Mutating a minibinder against THEM6

The target is protein THEM6 from Pteriomorphia, possibly a single domain of it.

Target sequence: MLTKSTSLFEESIFYGICFTTDLDFMIHMNNARYLRDCDFARFKFWIESKAWQMGQKLGAKMSNAGNNIRYRRSLQLFDIYKIKTKLVYWDDRSFYLEQQFIRTRDDFVCAVNIVKQTMVGCSPALLIEKLSGEQSEPVLTEELKCLLQSWQLSSERLRQSS

Starting binder: MSYEVKQVIFAIMNAAEEDGIDPVDALEAFLNWFISNGDSSYQKSLEKALRASIEIVKEKEKQ

Modelled complex:
Amino acid sequence: MLTKSTSLFEESIFYGICFTTDLDFMIHMNNARYLRDCDFARFKFWIESKAWQMGQKLGAKMSNAGNNIRYRRSLQLFDIYKIKTKLVYWDDRSFYLEQQFIRTRDDFVCAVNIVKQTMVGCSPALLIEKLSGEQSEPVLTEELKCLLQSWQLSSERLRQSS
Amino acid sequence: MSYEVKQVIFAIMNAAEEDGIDPVDALEAFLNWFISNGDSSYQKSLEKALRASIEIVKEKEKQ
Repeated sequence: MLTKSTSLFEESIFYGICFTTDLDFMIHMNNARYLRDCDFARFKFWIESKAWQMGQKLGAKMSNAGNNIRYRRSLQLFDIYKIKTKLVYWDDRSFYLEQQFIRTRDDFVCAVNIVKQTMVGCSPALLIEKLSGEQSEPVLTEELKCLLQSWQLSSERLRQSS
Repeated sequence: MSYEVKQVIFAIMNAAEEDGIDPVDALEAFLNWFISNGDSSYQKSLEKALRASIEIVKEKEKQ
């Protein structure tokens, strides 16, 4: 809906069409394009949920702190797809979003990105409380727990190697 | 302006309408935020589109 806001806990839909300006015989969506479109889909998500507006009121900033993207099938030239963006977890500093690239002709999930966005100036819990009026509790799936542990281990290794 | 960029701009304008905020003010607020948080030199197309959209909406408001 063009004028309907969404809650922070609803999915946001972002549409795309696989185009290329490269006229050679590349018929696949460029991998860098996936991440760029994920950025735009997240901007749409944050605006539609009013989280961006509330963050501005609270003096908060958000930055992209990591992506974990998995490609399952290539999107082909002229494929129409949608990106479903969904808040899946938060901790004391960061939101974690899942972004699925869904090919519209058969609803196949062609790619999945898990994104970490870190807040400065306000905690995720405070932002959620201001938007919903209540404190929500996140649900940590085993899949996400493993990913977060992997990121933590990598960070610990990189700190120790100095 | 690409279809992907238009969706961000339309989201800003729709949110402004819902909140009773001048769409130029909303677009400018987002542009200023985007620039100040910009690690994203590769996303200069969004910046250009925001600036263009601001001018287009300003022209329509004069009429």

All structures and changes in binding here are computed predictions, unconfirmed by measurement.

Round 1. The predicted effect of F30E is a large drop in binding. F30, in the binder's second helix, rests against the target's F43, I47 and W52, whereas the glutamate variant cannot be placed on the target with confidence. Pushing a charge into that hydrophobic patch is probably too costly. The starting design remains the running best.

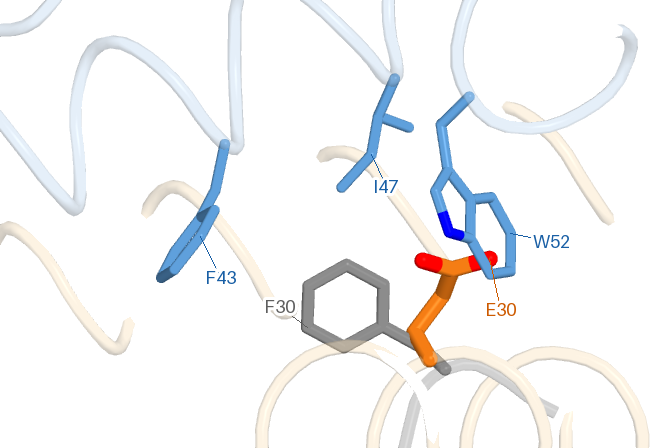
F30E laid onto the earlier design's pose by target F43, I47 and W52, with the old side chain gray, the new one orange and target residues blue. The close-ups each come from a single predicted structure, whose polar contacts are dashed; the description keeps to bonds found in a majority of the models.

Round 2. The A29S variant is predicted to be a far better binder than the running best. Alanine and serine alike only graze target W52 from the second helix. Elsewhere, binder A15 gains a contact with target K50, but the contacts don't really explain so large a gain. A29S is carried forward.

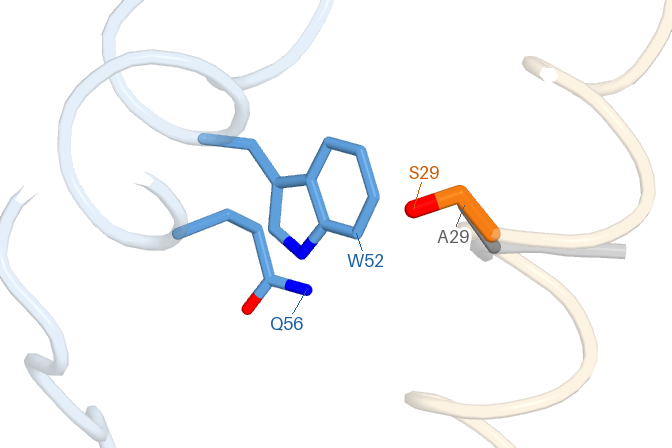
A29S with target W52 and Q56.

Round 3. Grafting E4P onto the running best loosens its predicted grip. E4, early in the first helix, lies against target F14 and F40, near the like charges of target D22 and D37. Proline keeps the aromatic contacts and removes that charge. Binder E18 gains a hydrogen bond to the backbone of target S5, while binder A15 leaves target K50. Proline may distort the start of the helix, and it is dropped.

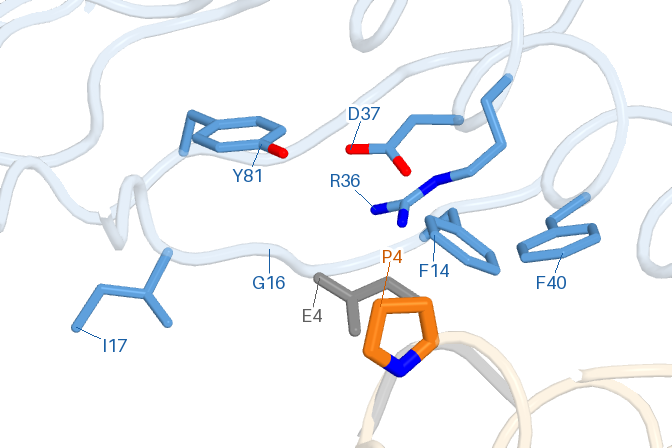
E4P with target F14, R36, D37 and F40 among the surrounding residues.

Round 4. After E4M, expected affinity is about level with the running best. Methionine also removes the charge and keeps target F14 and F40, adding contact with R36 and D37, though binder A11 loses touch with target K44. Glutamate thus seems dispensable, which suggests the previous loss was specific to proline. E4 stays.

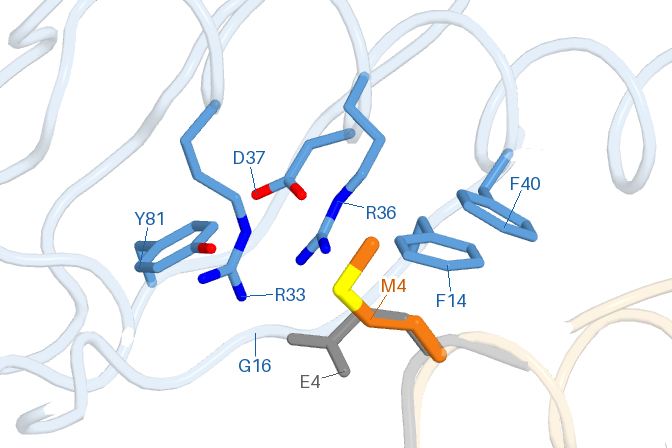
E4M with nearby target residues including F14, R36, D37 and F40.

Round 5. With A11L engineered in, the target is predicted to find the binder a far looser partner. Leucine meets the same target residues as alanine, K44 and I47, but the whole binder shifts. Its first helix loses packing against target Y15, I47 and K50, while its second gains contacts with W46, Q56 and M62. There is probably no room for the larger side chain, so A11 is kept.

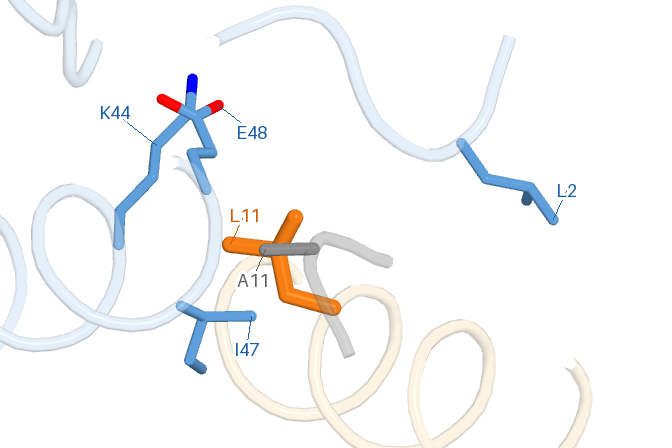
A11L with target L2, K44, I47 and E48.

Round 6. If Q7Y were made, predicted binding would be badly compromised. Q7, in the first helix, lies against target F14 and Y15 and hydrogen-bonds to the Y15 backbone. Tyrosine instead meets target K44 and E48, hydrogen-bonding to the latter, and the binder moves. Glutamine's amide likely anchors the helix to the target's strand in a way the bulky ring cannot. Q7 stays.

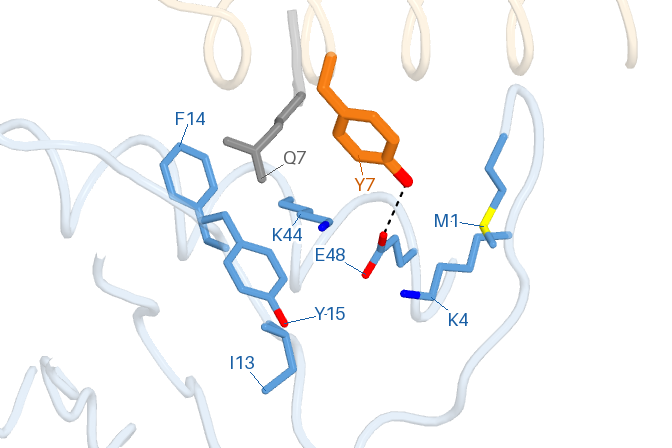
Q7Y with target F14, Y15, K44 and E48 among the residues drawn.

Round 7. For A15L, the computed change in binding is a decrease. In the first helix, alanine touches only target K50, while leucine also reaches I47, W52 and Q53. Binder E18 and S29 gain hydrogen bonds, but E18 loses its salt bridge to target K50, and binder A11 leaves target K44. The added bulk may disturb more than it contributes, and alanine is retained.

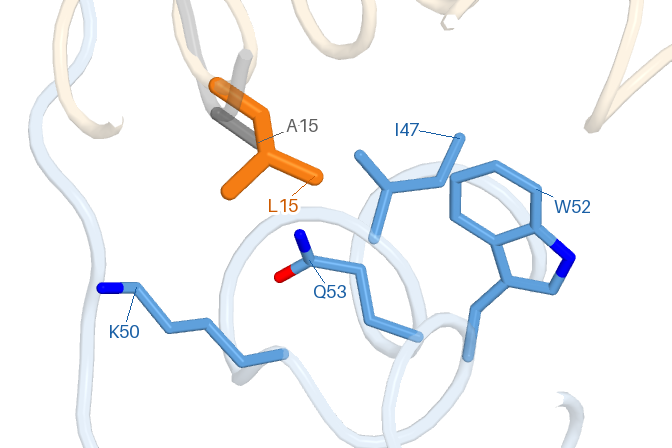
A15L with target I47, K50, W52 and Q53.

Round 8. The Y3F variant is modelled as about as good a binder as the running best. Either ring, at the start of the first helix, sits against target Y15, so the hydroxyl appears to add little. The running best keeps Y3.

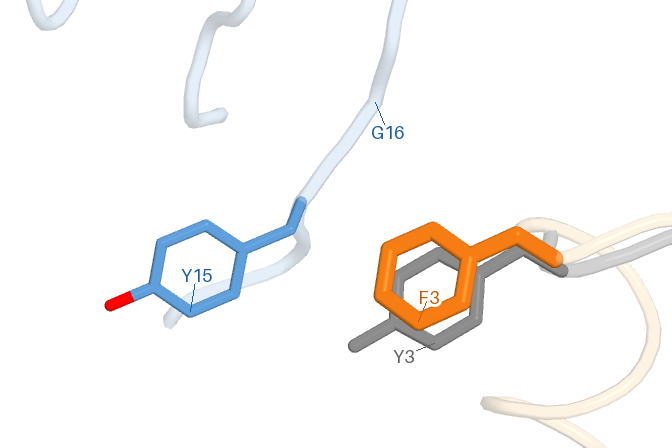
Y3F with target Y15 and G16.

Round 9. Adding L46F to the running best improves its predicted grip. Both side chains reach from the third helix to target F40 and F43, and the larger, aromatic one plausibly fits those rings better. Elsewhere, binder E18 picks up target T3, while binder E4 and A11 lose contact with target F40 and I47, respectively. The running best now carries A29S+L46F.

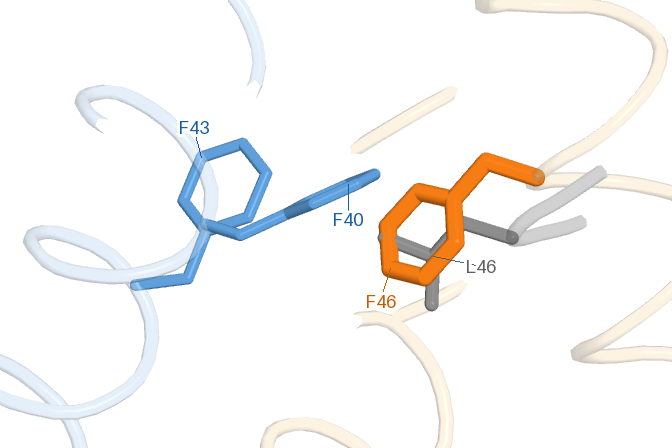
L46F with target F40 and F43.

Round 10. After I21D, the binder is expected to show much the same affinity as the running best. This loop position makes no lasting contact with the target as either residue, which probably explains why such a sharp change in chemistry is tolerated. The mutation is not kept.

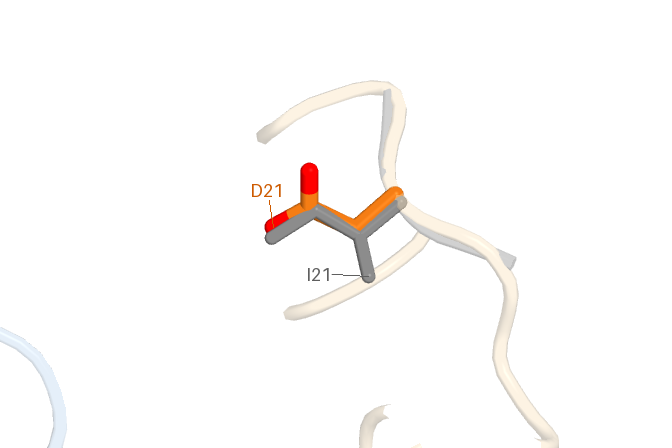
I21D, with no target residue close enough to draw.

Round 11. Building in Y42F gives the target a looser partner, by prediction. Y42, in the third helix, lies against target R36, D39 and F40 and hydrogen-bonds to D39. Phenylalanine preserves that packing but has no hydroxyl to offer the carboxylate, the likely reason for the loss. Y42 stays.

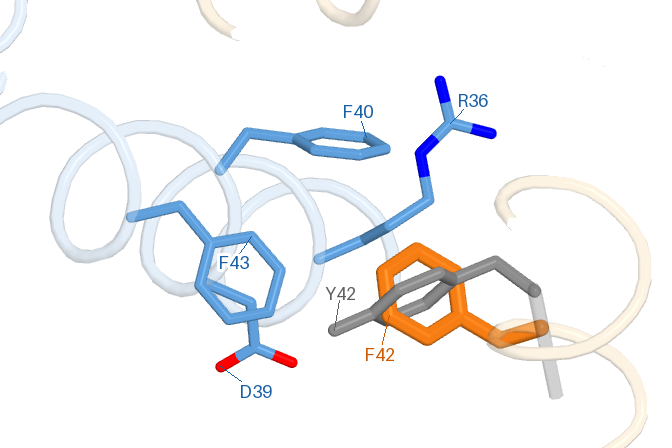
Y42F with target R36, D39, F40 and F43.

Round 12. Making D19E would probably weaken binding, according to the prediction. Both acids form a salt bridge from the first helix to target K50, and the longer glutamate also packs against that lysine. Binder E18 loses target T3, but that also happens in variants with no penalty, so the contacts leave this result unexplained. D19 is retained.

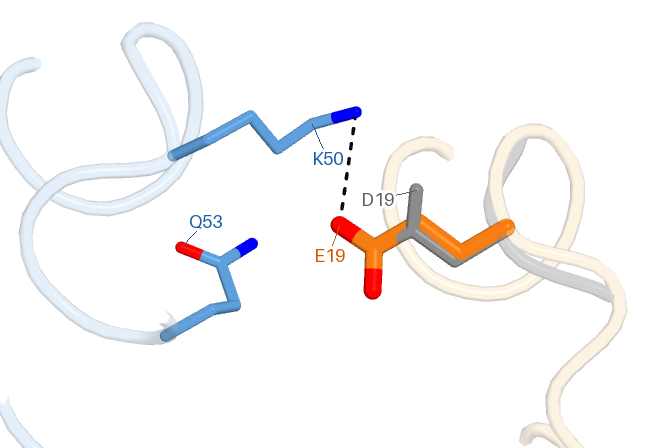
D19E with target K50 and Q53.

Round 13. W33F brings essentially no change in computed binding. From the second helix, tryptophan spans target F43, W52 and Q56, whereas phenylalanine touches only W52. A smaller ring seems to suffice, perhaps because binder F30, F34 and F46 already cover target F43. The running best is unchanged.

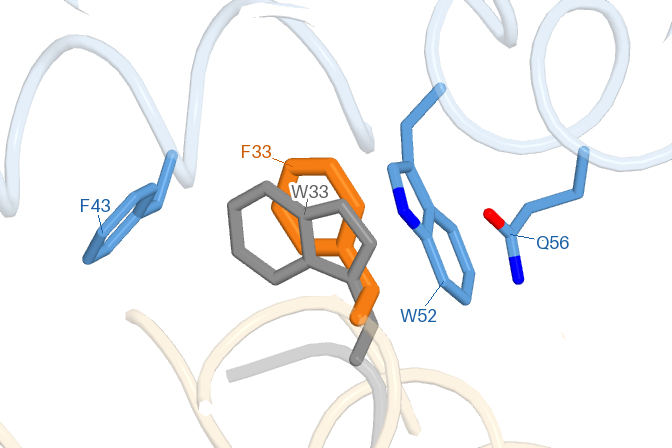
W33F with target F43, W52 and Q56.

Round 14. The Y3L variant is predicted to bind about as well as the running best. Leucine gives up tyrosine's packing on target Y15 and only brushes Y15, G16 and I17, while binder E4 gains a salt bridge to target R36 and contact with F40. Either these changes compensate or the ring matters little. Y3 stays.

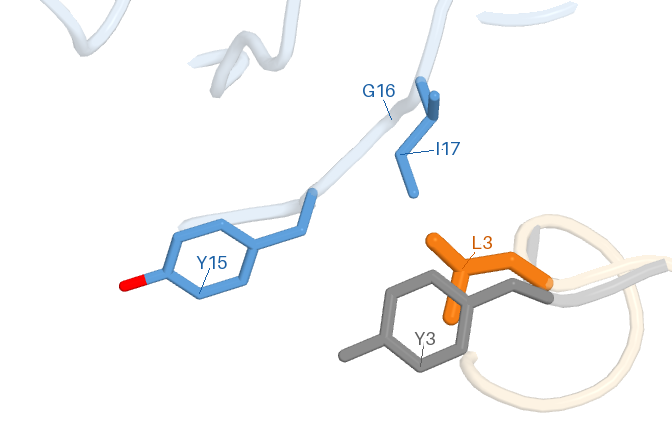
Y3L with target Y15, G16 and I17.

Round 15. Grafting S29L onto the running best leaves its modelled grip about the same. Serine skims target W52 and Q56, while leucine settles against W52. Since a nonpolar side chain does equally well, the earlier gain over alanine is hard to credit to the hydroxyl. S29 is kept.

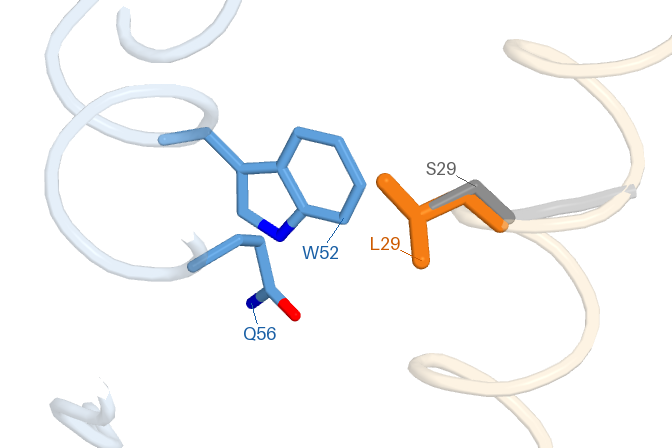
S29L with target W52 and Q56.

Round 16. After Y3H, predicted affinity is on a par with the running best. Histidine trades packing against target Y15 for a hydrogen bond to its backbone. With aromatic, aliphatic and polar residues all faring alike, this position looks permissive. Y3 again remains.

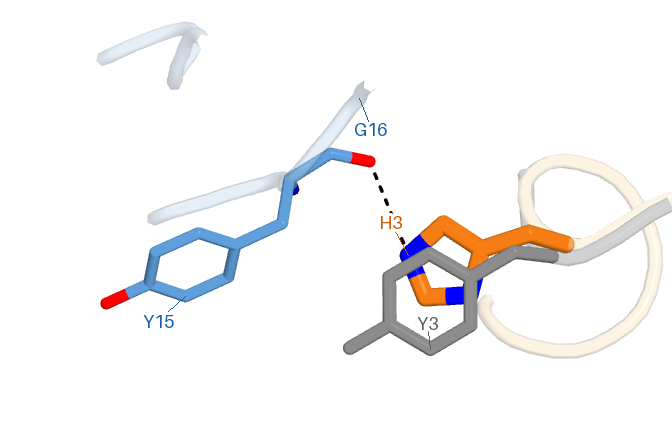
Y3H with target Y15 and G16.

Round 17. If F46N is introduced, the target is expected to find the binder a much looser partner. Asparagine still touches target F40 but no longer F43, and nearby binder Y42 loses both its packing and its hydrogen bond with target D39. A small polar side chain probably leaves this hydrophobic site underfilled, consistent with phenylalanine beating leucine. F46 stays.

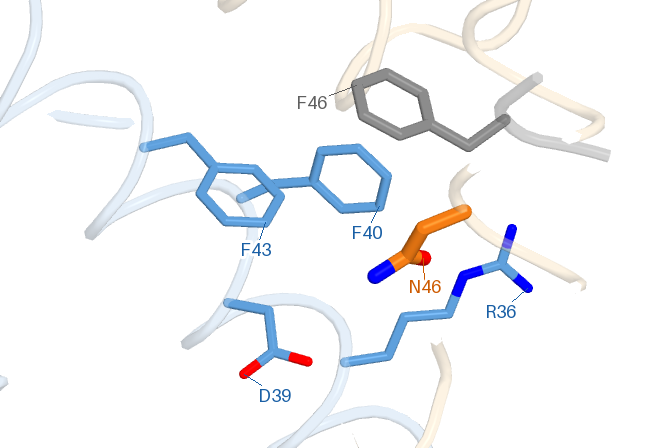
F46N with target R36, D39, F40 and F43.

The best design overall is A29S+L46F, with a confidently modelled interface and far better predicted binding than the start.

Final binder: MSYEVKQVIFAIMNAAEEDGIDPVDALESFLNWFISNGDSSYQKSFEKALRASIEIVKEKEKQ

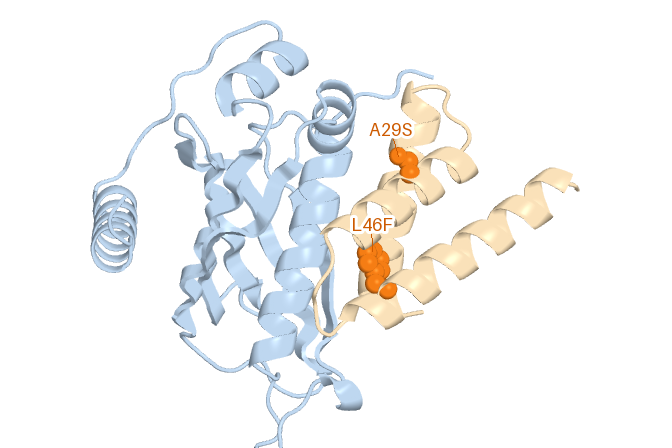
The final complex, with the target pale blue, the binder pale orange and side chains that differ from the start as orange spheres.

The predictions favor a binder that covers the target's hydrophobic patch of F40, F43, I47 and W52 with large nonpolar side chains. Binder F30 and F46 appear central: phenylalanine is the best residue tried at each, and the charged or polar replacements are heavily penalized. Binder V5, V8, I12 and F34 also meet this patch, though they are untested, and position 33 accepts either tryptophan or phenylalanine.

Around the patch, the predictions favor specific polar partners: glutamine at binder position 7 for the backbone of target Y15, tyrosine at 42 for target D39, and aspartate over glutamate at 19 for target K50, which binder E18 also pairs with. Binder positions 11 and 15 prefer alanine to leucine, and 29 does better with serine or leucine than with alanine, for unclear reasons. Binder positions 3 and 21 tolerate the changes tried, and 4 accepts methionine. The things to avoid are proline at 4, losing the hydroxyl at 42, and extra bulk at 7, 11 or 15, where new contacts come with weaker predicted binding.